# Substitutions in a nanobody against an SRPBCC family protein

The starting design was a 126-residue nanobody (VHH), modelled with its three CDR loops against a largely helix-and-loop surface of an SRPBCC family protein from Actinomycetota. All structures and binding outcomes here were computed, not measured. Residues are numbered sequentially along each chain.

Target sequence: MAPKKIRYQSRSVETHVDATRDAVWQRIVAVIRNEVRPAQELSFEPPWRFAYEVDTADSALDFWQSTVLIRDDGPTCHIAWGLVFDPEPSEAAVDESVEILARMQASLDAIAAELA

Starting design: QVQLVESGGGLVQPGGSLRLSCAASGFSIDSDEIKSMGWFRQAPGQGLEAVAAIYRKSGRTYYADSVKGRFTISRDNSKNTLYLQMNSLRAEDTAVYYCAAKLRAGFYDPSDYDYWGQGTLVTVSS

In silico complex, binder last:
């Protein structure tokens, strides 16, 4: 019998930005490092991929990893920002994940407006 | 009525020390509803900058790079008070310092903090 796989919950937000990938990269890295404050950076591949883990000791979430991916479309770009969390989340963890995703989307929208 | 009141600001020479206090009323700083408390500062003509934070449950601390090794955040739950010990002060530390409390999960931008004090002025000058 094969060992059980852990199936984490996965959600994402995304937006199109009328600015270069390099410009968006600079802004999202600052948001992640200054505002999210990850416990560990898992992958840092400028200017397109940033993956990290957040400490959940003061959260209803038991697990939080996120990845930013930016696709270059020339003078514009597309940014996706994922949230991976608890396989079997409590009701409080689900509620917090919704808040976190909304805040992630607000950050992307603010970057898009700033750079447009 | 939730209130945060800072005190302990003033004029100090470079290299000096100050201890800021933030007295909370209307809630317990050790309440499960509080995610973190922190200190922000605003120098003339600049935006708010995060200085230090303490996470309520874990007690873990955060410091801006500019203050690491010089500033210490702490709390006394029995006095319902947050502190910022500021040592080796420099002219660039001159700012209004604000205490803030965060109830929501997520990010640690100033817009993510729910309760704010009125601020206390720290001036570092010869």
């Amino acid at each position: 019998m094969a060992p059980k796989k852990i199936r984490y919950q996965s959600r994402s937000v995304e937006t199109h930005v009328d600015a270069t990938r390099d410009a968006v990269w600079q802004r999202i890295v600052a948001v992640i490092r200054n505002e999210v404050r990850p416990a560990q950076e898992l992958s840092f591949e400028p200017p397109w991929r940033f993956a990290y883990e957040v400490d959940t000791a003061d959260s209803a979430l038991d697990f939080w990893q996120s990845t930013v991916l930016i696709r270059d479309d020339g003078p514009t770009c597309h940014i996706a920002w994922g949230l991976v969390f608890d396989p079997e989340p409590s009701e409080a963890a689900v509620d917090e994940s919704v808040e976190i995703l909304a805040r992630m989307q607000a950050s992307l929208d603010a970057i898009a407006a700033e750079l447009a | 009525q939730v209130q945060l009141v800072e005190s302990g600001g003033g004029l100090v020479q470079p290299g000096g020390s100050l201890r800021l206090s933030c007295a909370a009323s209307g809630f317990s700083i050790d309440s499960d509803e509080i995610k973190s408390m922190g200190w922000f500062r605003q120098a003339p003509g600049q935006g708010l900058e995060a200085v230090a934070a303490i996470y309520r449950k874990s007690g873990r601390t955060y410091y801006a790079d500019s203050v690491k090794g010089r500033f210490t955040i702490s709390r006394d739950n029995s006095k319902n008070t947050l502190y910022l010990q500021m040592n080796s002060l420099r002219a660039e530390d001159t700012a209004v310092y604000y205490c803030a409390a965060k109830l929501r999960a997520g990010f640690y931008d100033p817009s993510d903090y729910d309760y704010w004090g009125q601020g206390t002025l720290v001036t570092v000058s010869s």

In the binder's CDR3, F107 lay among target E35, V36, W81, R103 and M104, Y108 made a backbone hydrogen bond with target E35, and D112 formed a salt bridge with target R103. CDR2 met target loop residues R37, D55 and D58, while K35 in CDR1 paired with target E96.

## 1. F107W

Tryptophan replaced binder F107, which had touched target E35, V36, W81, R103 and M104. The prediction was a large loss in affinity relative to the start, which remained the working design. The mutant could not be placed confidently, possibly because the larger ring did not fit the site.

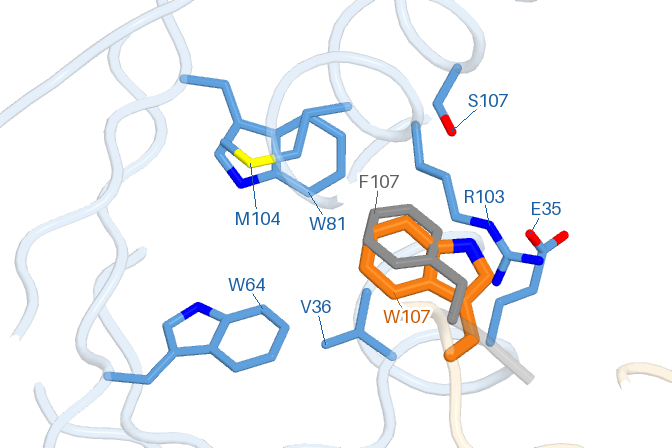
F107W near target V36, W81 and M104, with the old side chain gray, the new one orange and target residues blue. Here and below, any dashes link polar atoms that lie close in one sampled model; only those that persist from model to model count as bonds in the text.

## 2. Y55T

Binder Y55 in CDR2, which had rested against target D58, became threonine. This helped predicted binding and was carried forward. T55 kept the contact and added a hydrogen bond to D58, suggesting that the shorter side chain placed its hydroxyl better for this acidic residue.

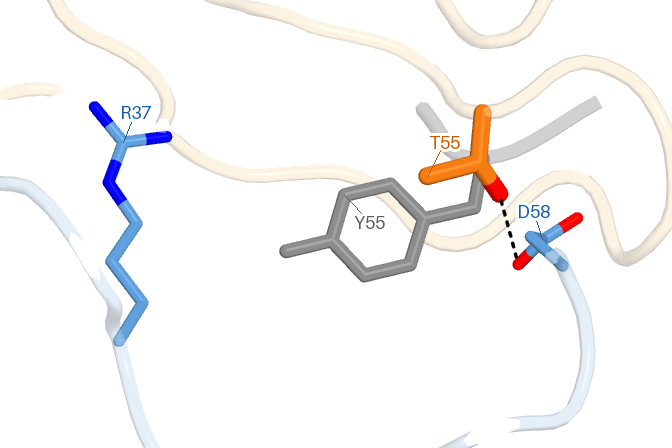
Y55T with target R37 and D58.

## 3. K35N

Asparagine replaced binder K35, the salt-bridge partner of target E96. The computed verdict was strongly unfavorable, and lysine stayed. No reliable complex emerged. A short, neutral amide cannot form that salt bridge, although lysine may also have supported the binder's own loops.

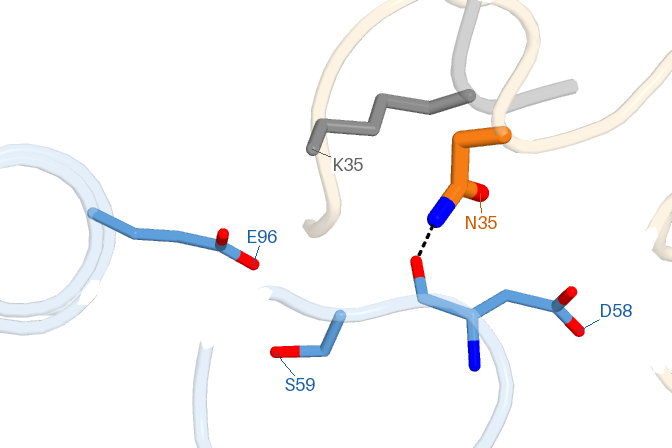
K35N with target D58, S59 and E96.

## 4. R104Q

Binder R104 in CDR3, which had only grazed target E99, became glutamine. Predicted affinity fell sharply, so arginine was retained. The mutant's position on the target was uncertain. So slight a contact did not explain the result; an effect on loop shape or overall charge was possible.

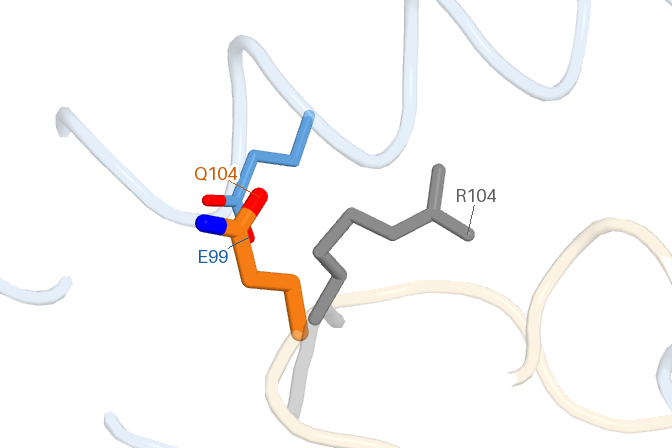
R104Q overlaid on the working design's pose, with target E99.

## 5. A105S

Serine replaced binder A105 in CDR3, which had touched target E96 and I100 and hydrogen-bonded to E99 through its backbone. This hurt modelled binding and was not kept. S105 hydrogen-bonded to target E96, but the pose shifted and binder D112 lost its packing against target R103. In this setting, the rearrangement may have cost more than the new bond supplied.

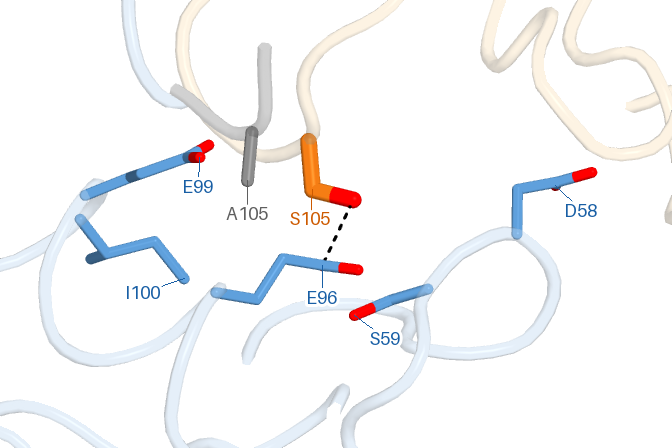
A105S with target E96, E99 and I100.

## 6. D109R

Binder D109 in CDR3, which had pressed against the similarly charged target E35, became arginine. The predicted effect was unfavorable, and the working design was unchanged. R109 still touched E35 but brought its positive charge near target R103. New contacts appeared with target A39, A57 and S59, while binder T55 lost its packing against D58. Reversing the charge probably traded one repulsion for another.

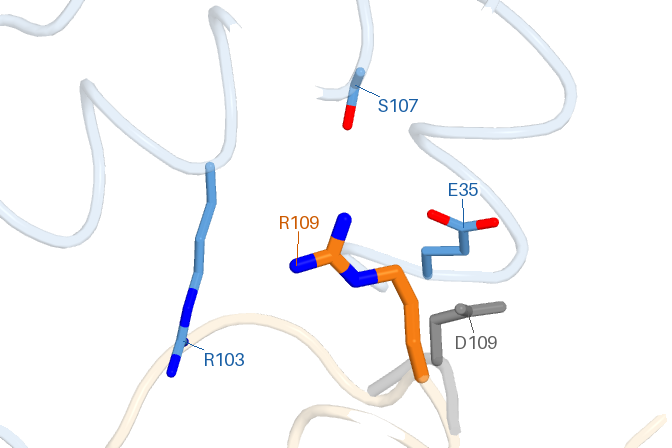
D109R with target E35, R103 and S107.

## 7. F107L

Leucine replaced binder F107 at the site lined by target V36, W81 and M104. A large drop in affinity was predicted, and phenylalanine stayed. No dependable binding mode was found. Leucine is hydrophobic, but perhaps lacked the broad, flat surface needed to fill this site.

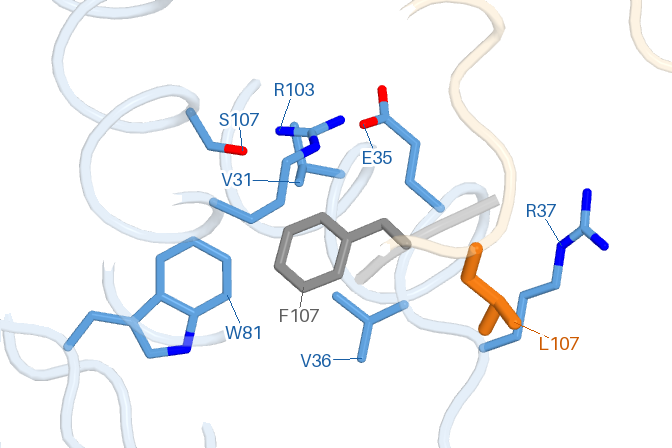
F107L overlaid on the working design's pose, with target V36, W81 and R103.

## 8. Y108F

Binder Y108, which had leaned on target R37 and bonded backbone to backbone with target E35, became phenylalanine. Computed binding improved, and the working design became Y55T+Y108F. Both interactions persisted, so the contacts did not explain the gain. The hydroxyl appeared dispensable, and removing it may have lowered the cost of shedding water.

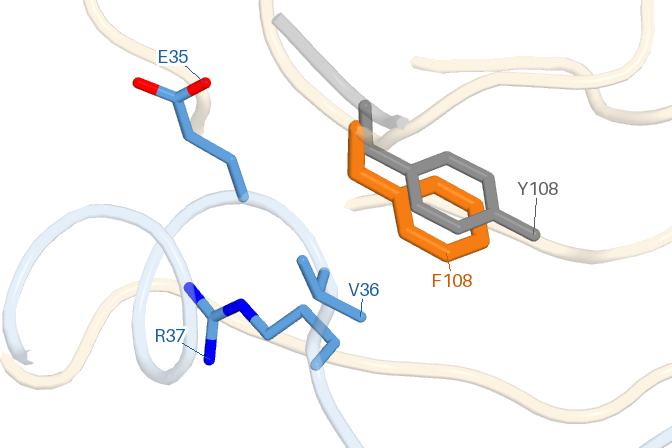
Y108F with target E35, V36 and R37.

## 9. S58N

Asparagine replaced binder S58 in CDR2, whose side chain and backbone had both hydrogen-bonded to target D58. The modelled result was unfavorable, so serine remained. N58 kept the backbone bond, but its side chain instead touched target A57 and bonded to that residue's backbone. The short serine hydroxyl probably suited D58 better than the longer amide did.

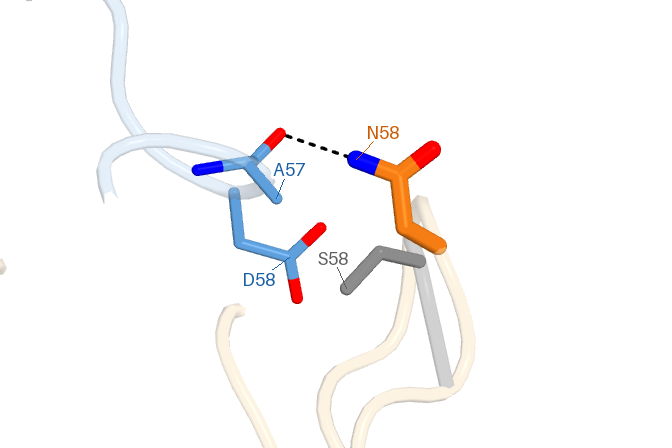
S58N with target A57 and D58.

## 10. F107I

Binder F107, at this stage touching target W64 as well as E35, V36, W81, R103 and M104, became isoleucine. Expected affinity was far lower, and the substitution was dropped. The mutant had no well-defined placement. As with leucine, a branched aliphatic group apparently could not stand in for the ring.

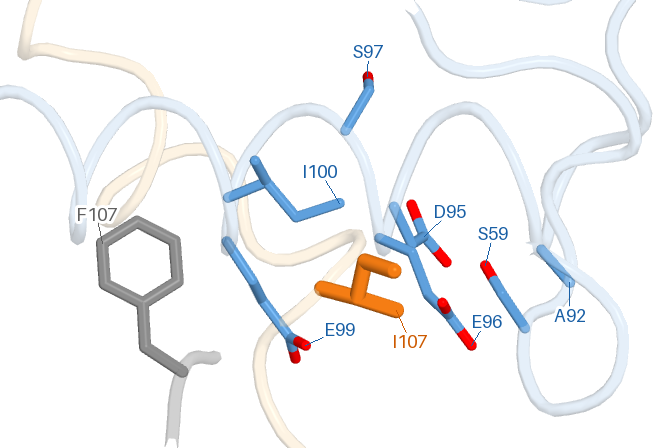
F107I overlaid on the working design's pose, with target S59, E96, E99 and I100.

## 11. Y62F

Phenylalanine replaced binder Y62 in CDR2, which had lain against target R37. This helped predicted binding, making Y55T+Y62F+Y108F the working design. F62 made the same contact, leaving the gain without a clear structural cause. As at binder position 108, the ring alone seemed sufficient beside the arginine.

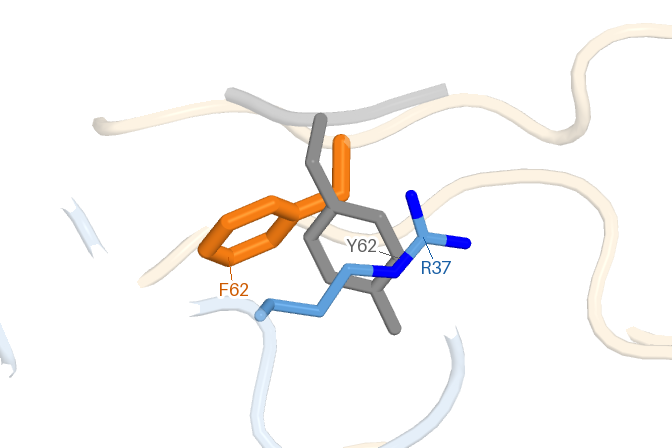
Y62F with target R37.

## 12. D109G

Binder D109, still against the acidic target E35, became glycine. The computed verdict was favorable, and the substitution joined the working design. G109 only brushed E35, so relief of charge repulsion was the likely benefit.

Other contacts changed too. Binder A105 gained contact with target S59 and lost its packing and hydrogen bond with E99, binder D112 came near the like charge of target E35, and binder K35 lost its salt bridge with target E96. That bridge therefore seemed dispensable in this design.

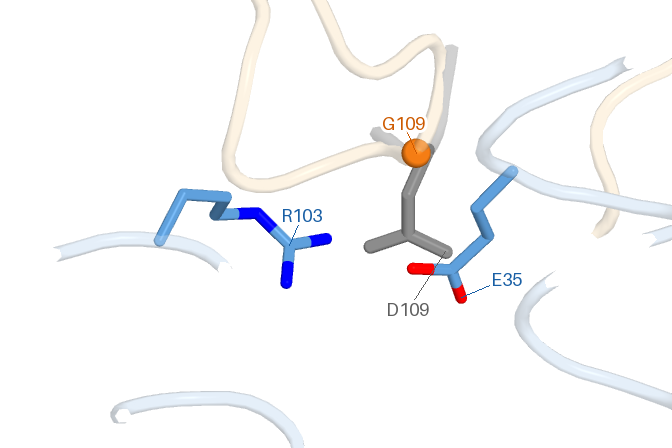
D109G with target E35 and R103.

## 13. F107Y

Tyrosine replaced binder F107, which had remained among target E35, V36, W81, R103 and M104. The prediction was a large affinity loss, and phenylalanine was retained. Y107 kept these contacts except M104, and binder T55 lost its packing against target D58. The added hydroxyl was probably too bulky or too polar for the site's hydrophobic interior.

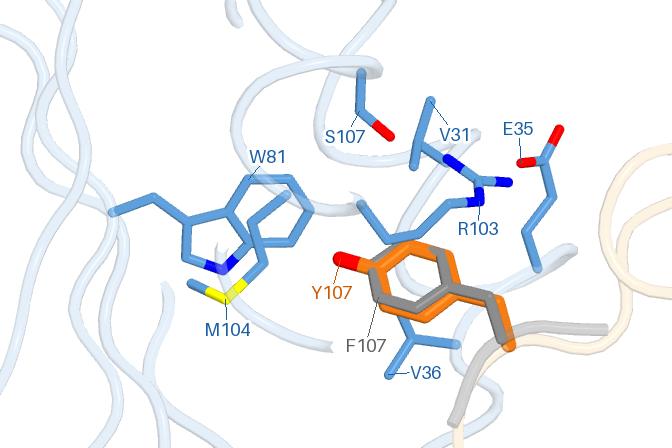
F107Y with target V36, W81, R103 and M104.

## 14. A105S

Serine again replaced binder A105, which now rested on target S59. Modelled binding was essentially unchanged, and alanine stayed. S105 hydrogen-bonded to target E96 and the backbone of target D58, perhaps only repaying the bonds to water that it gave up. The contrast with mutant 5 suggested that the effect depended on the surrounding design.

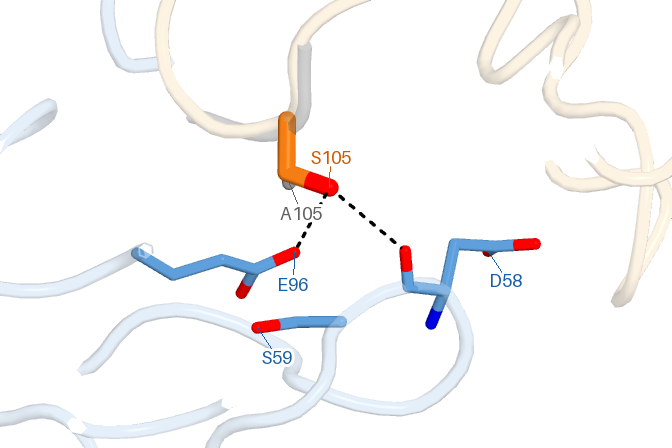
A105S with target D58, S59 and E96.

## 15. G109H

Binder G109, in marginal contact with target E35, became histidine. The predicted effect was neutral, and glycine was kept. H109 lay against E35, and the bonds from binder K35 to target E96 and binder A105 to target E99 returned. A105 left target S59, and binder D112 was no longer close to E35. Since histidine is mostly uncharged, charge appeared to matter more than size here.

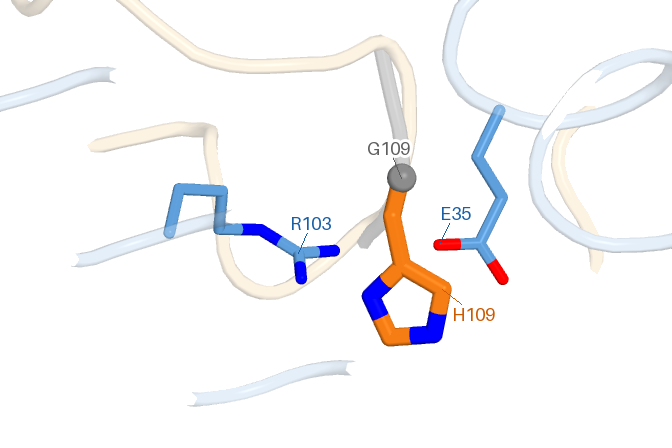
G109H with target E35 and R103.

## 16. F107N

Asparagine replaced binder F107 beside target V36, W81 and M104. Computed affinity fell steeply, and the working design stood. The complex could not be modelled with confidence, consistent with a small polar amide being a poor match for these hydrophobic residues.

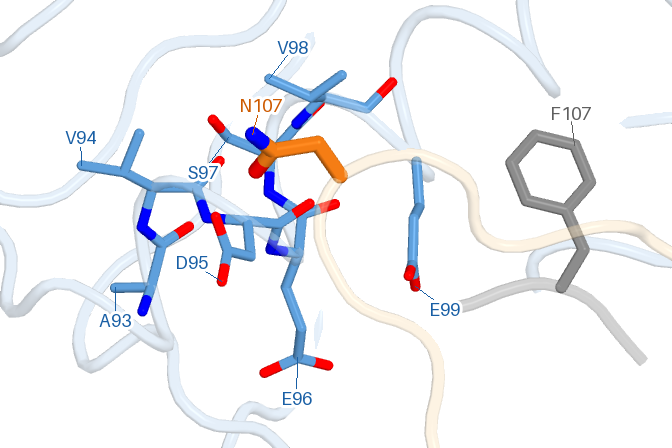
F107N overlaid on the working design's pose, with target D95, E96 and E99.

## Final design and what the target favors

The best design was Y55T+Y62F+Y108F+D109G. Its predicted binding was far better than that of the start, and its interface was modelled confidently.

Final sequence: QVQLVESGGGLVQPGGSLRLSCAASGFSIDSDEIKSMGWFRQAPGQGLEAVAAITRKSGRTFYADSVKGRFTISRDNSKNTLYLQMNSLRAEDTAVYYCAAKLRAGFFGPSDYDYWGQGTLVTVSS

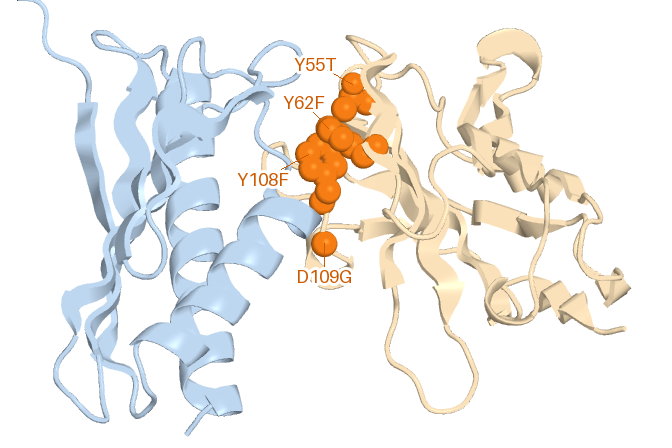
The final complex, with the target pale blue, the binder pale orange and side chains that differ from the start as orange spheres.

The predictions favored phenylalanine at binder position 107, against target V36, W81 and M104; larger, aliphatic and polar replacements all fared far worse. Beside target R37, they preferred phenylalanine to tyrosine at binder positions 62 and 108. Target D58 was best served by the short hydroxyl side chains of binder T55 and S58. Salt bridges from binder R60 to target D55 and binder D112 to target R103 persisted, although neither position was varied.

Near target E35 and R103, the predictions favored glycine or histidine at binder position 109 and disfavored a full charge of either sign. They also favored keeping binder K35 and R104, despite their lack of clear contacts in the final complex. Seeking new hydrogen bonds through serine at binder position 105 or asparagine at 58 brought no predicted benefit.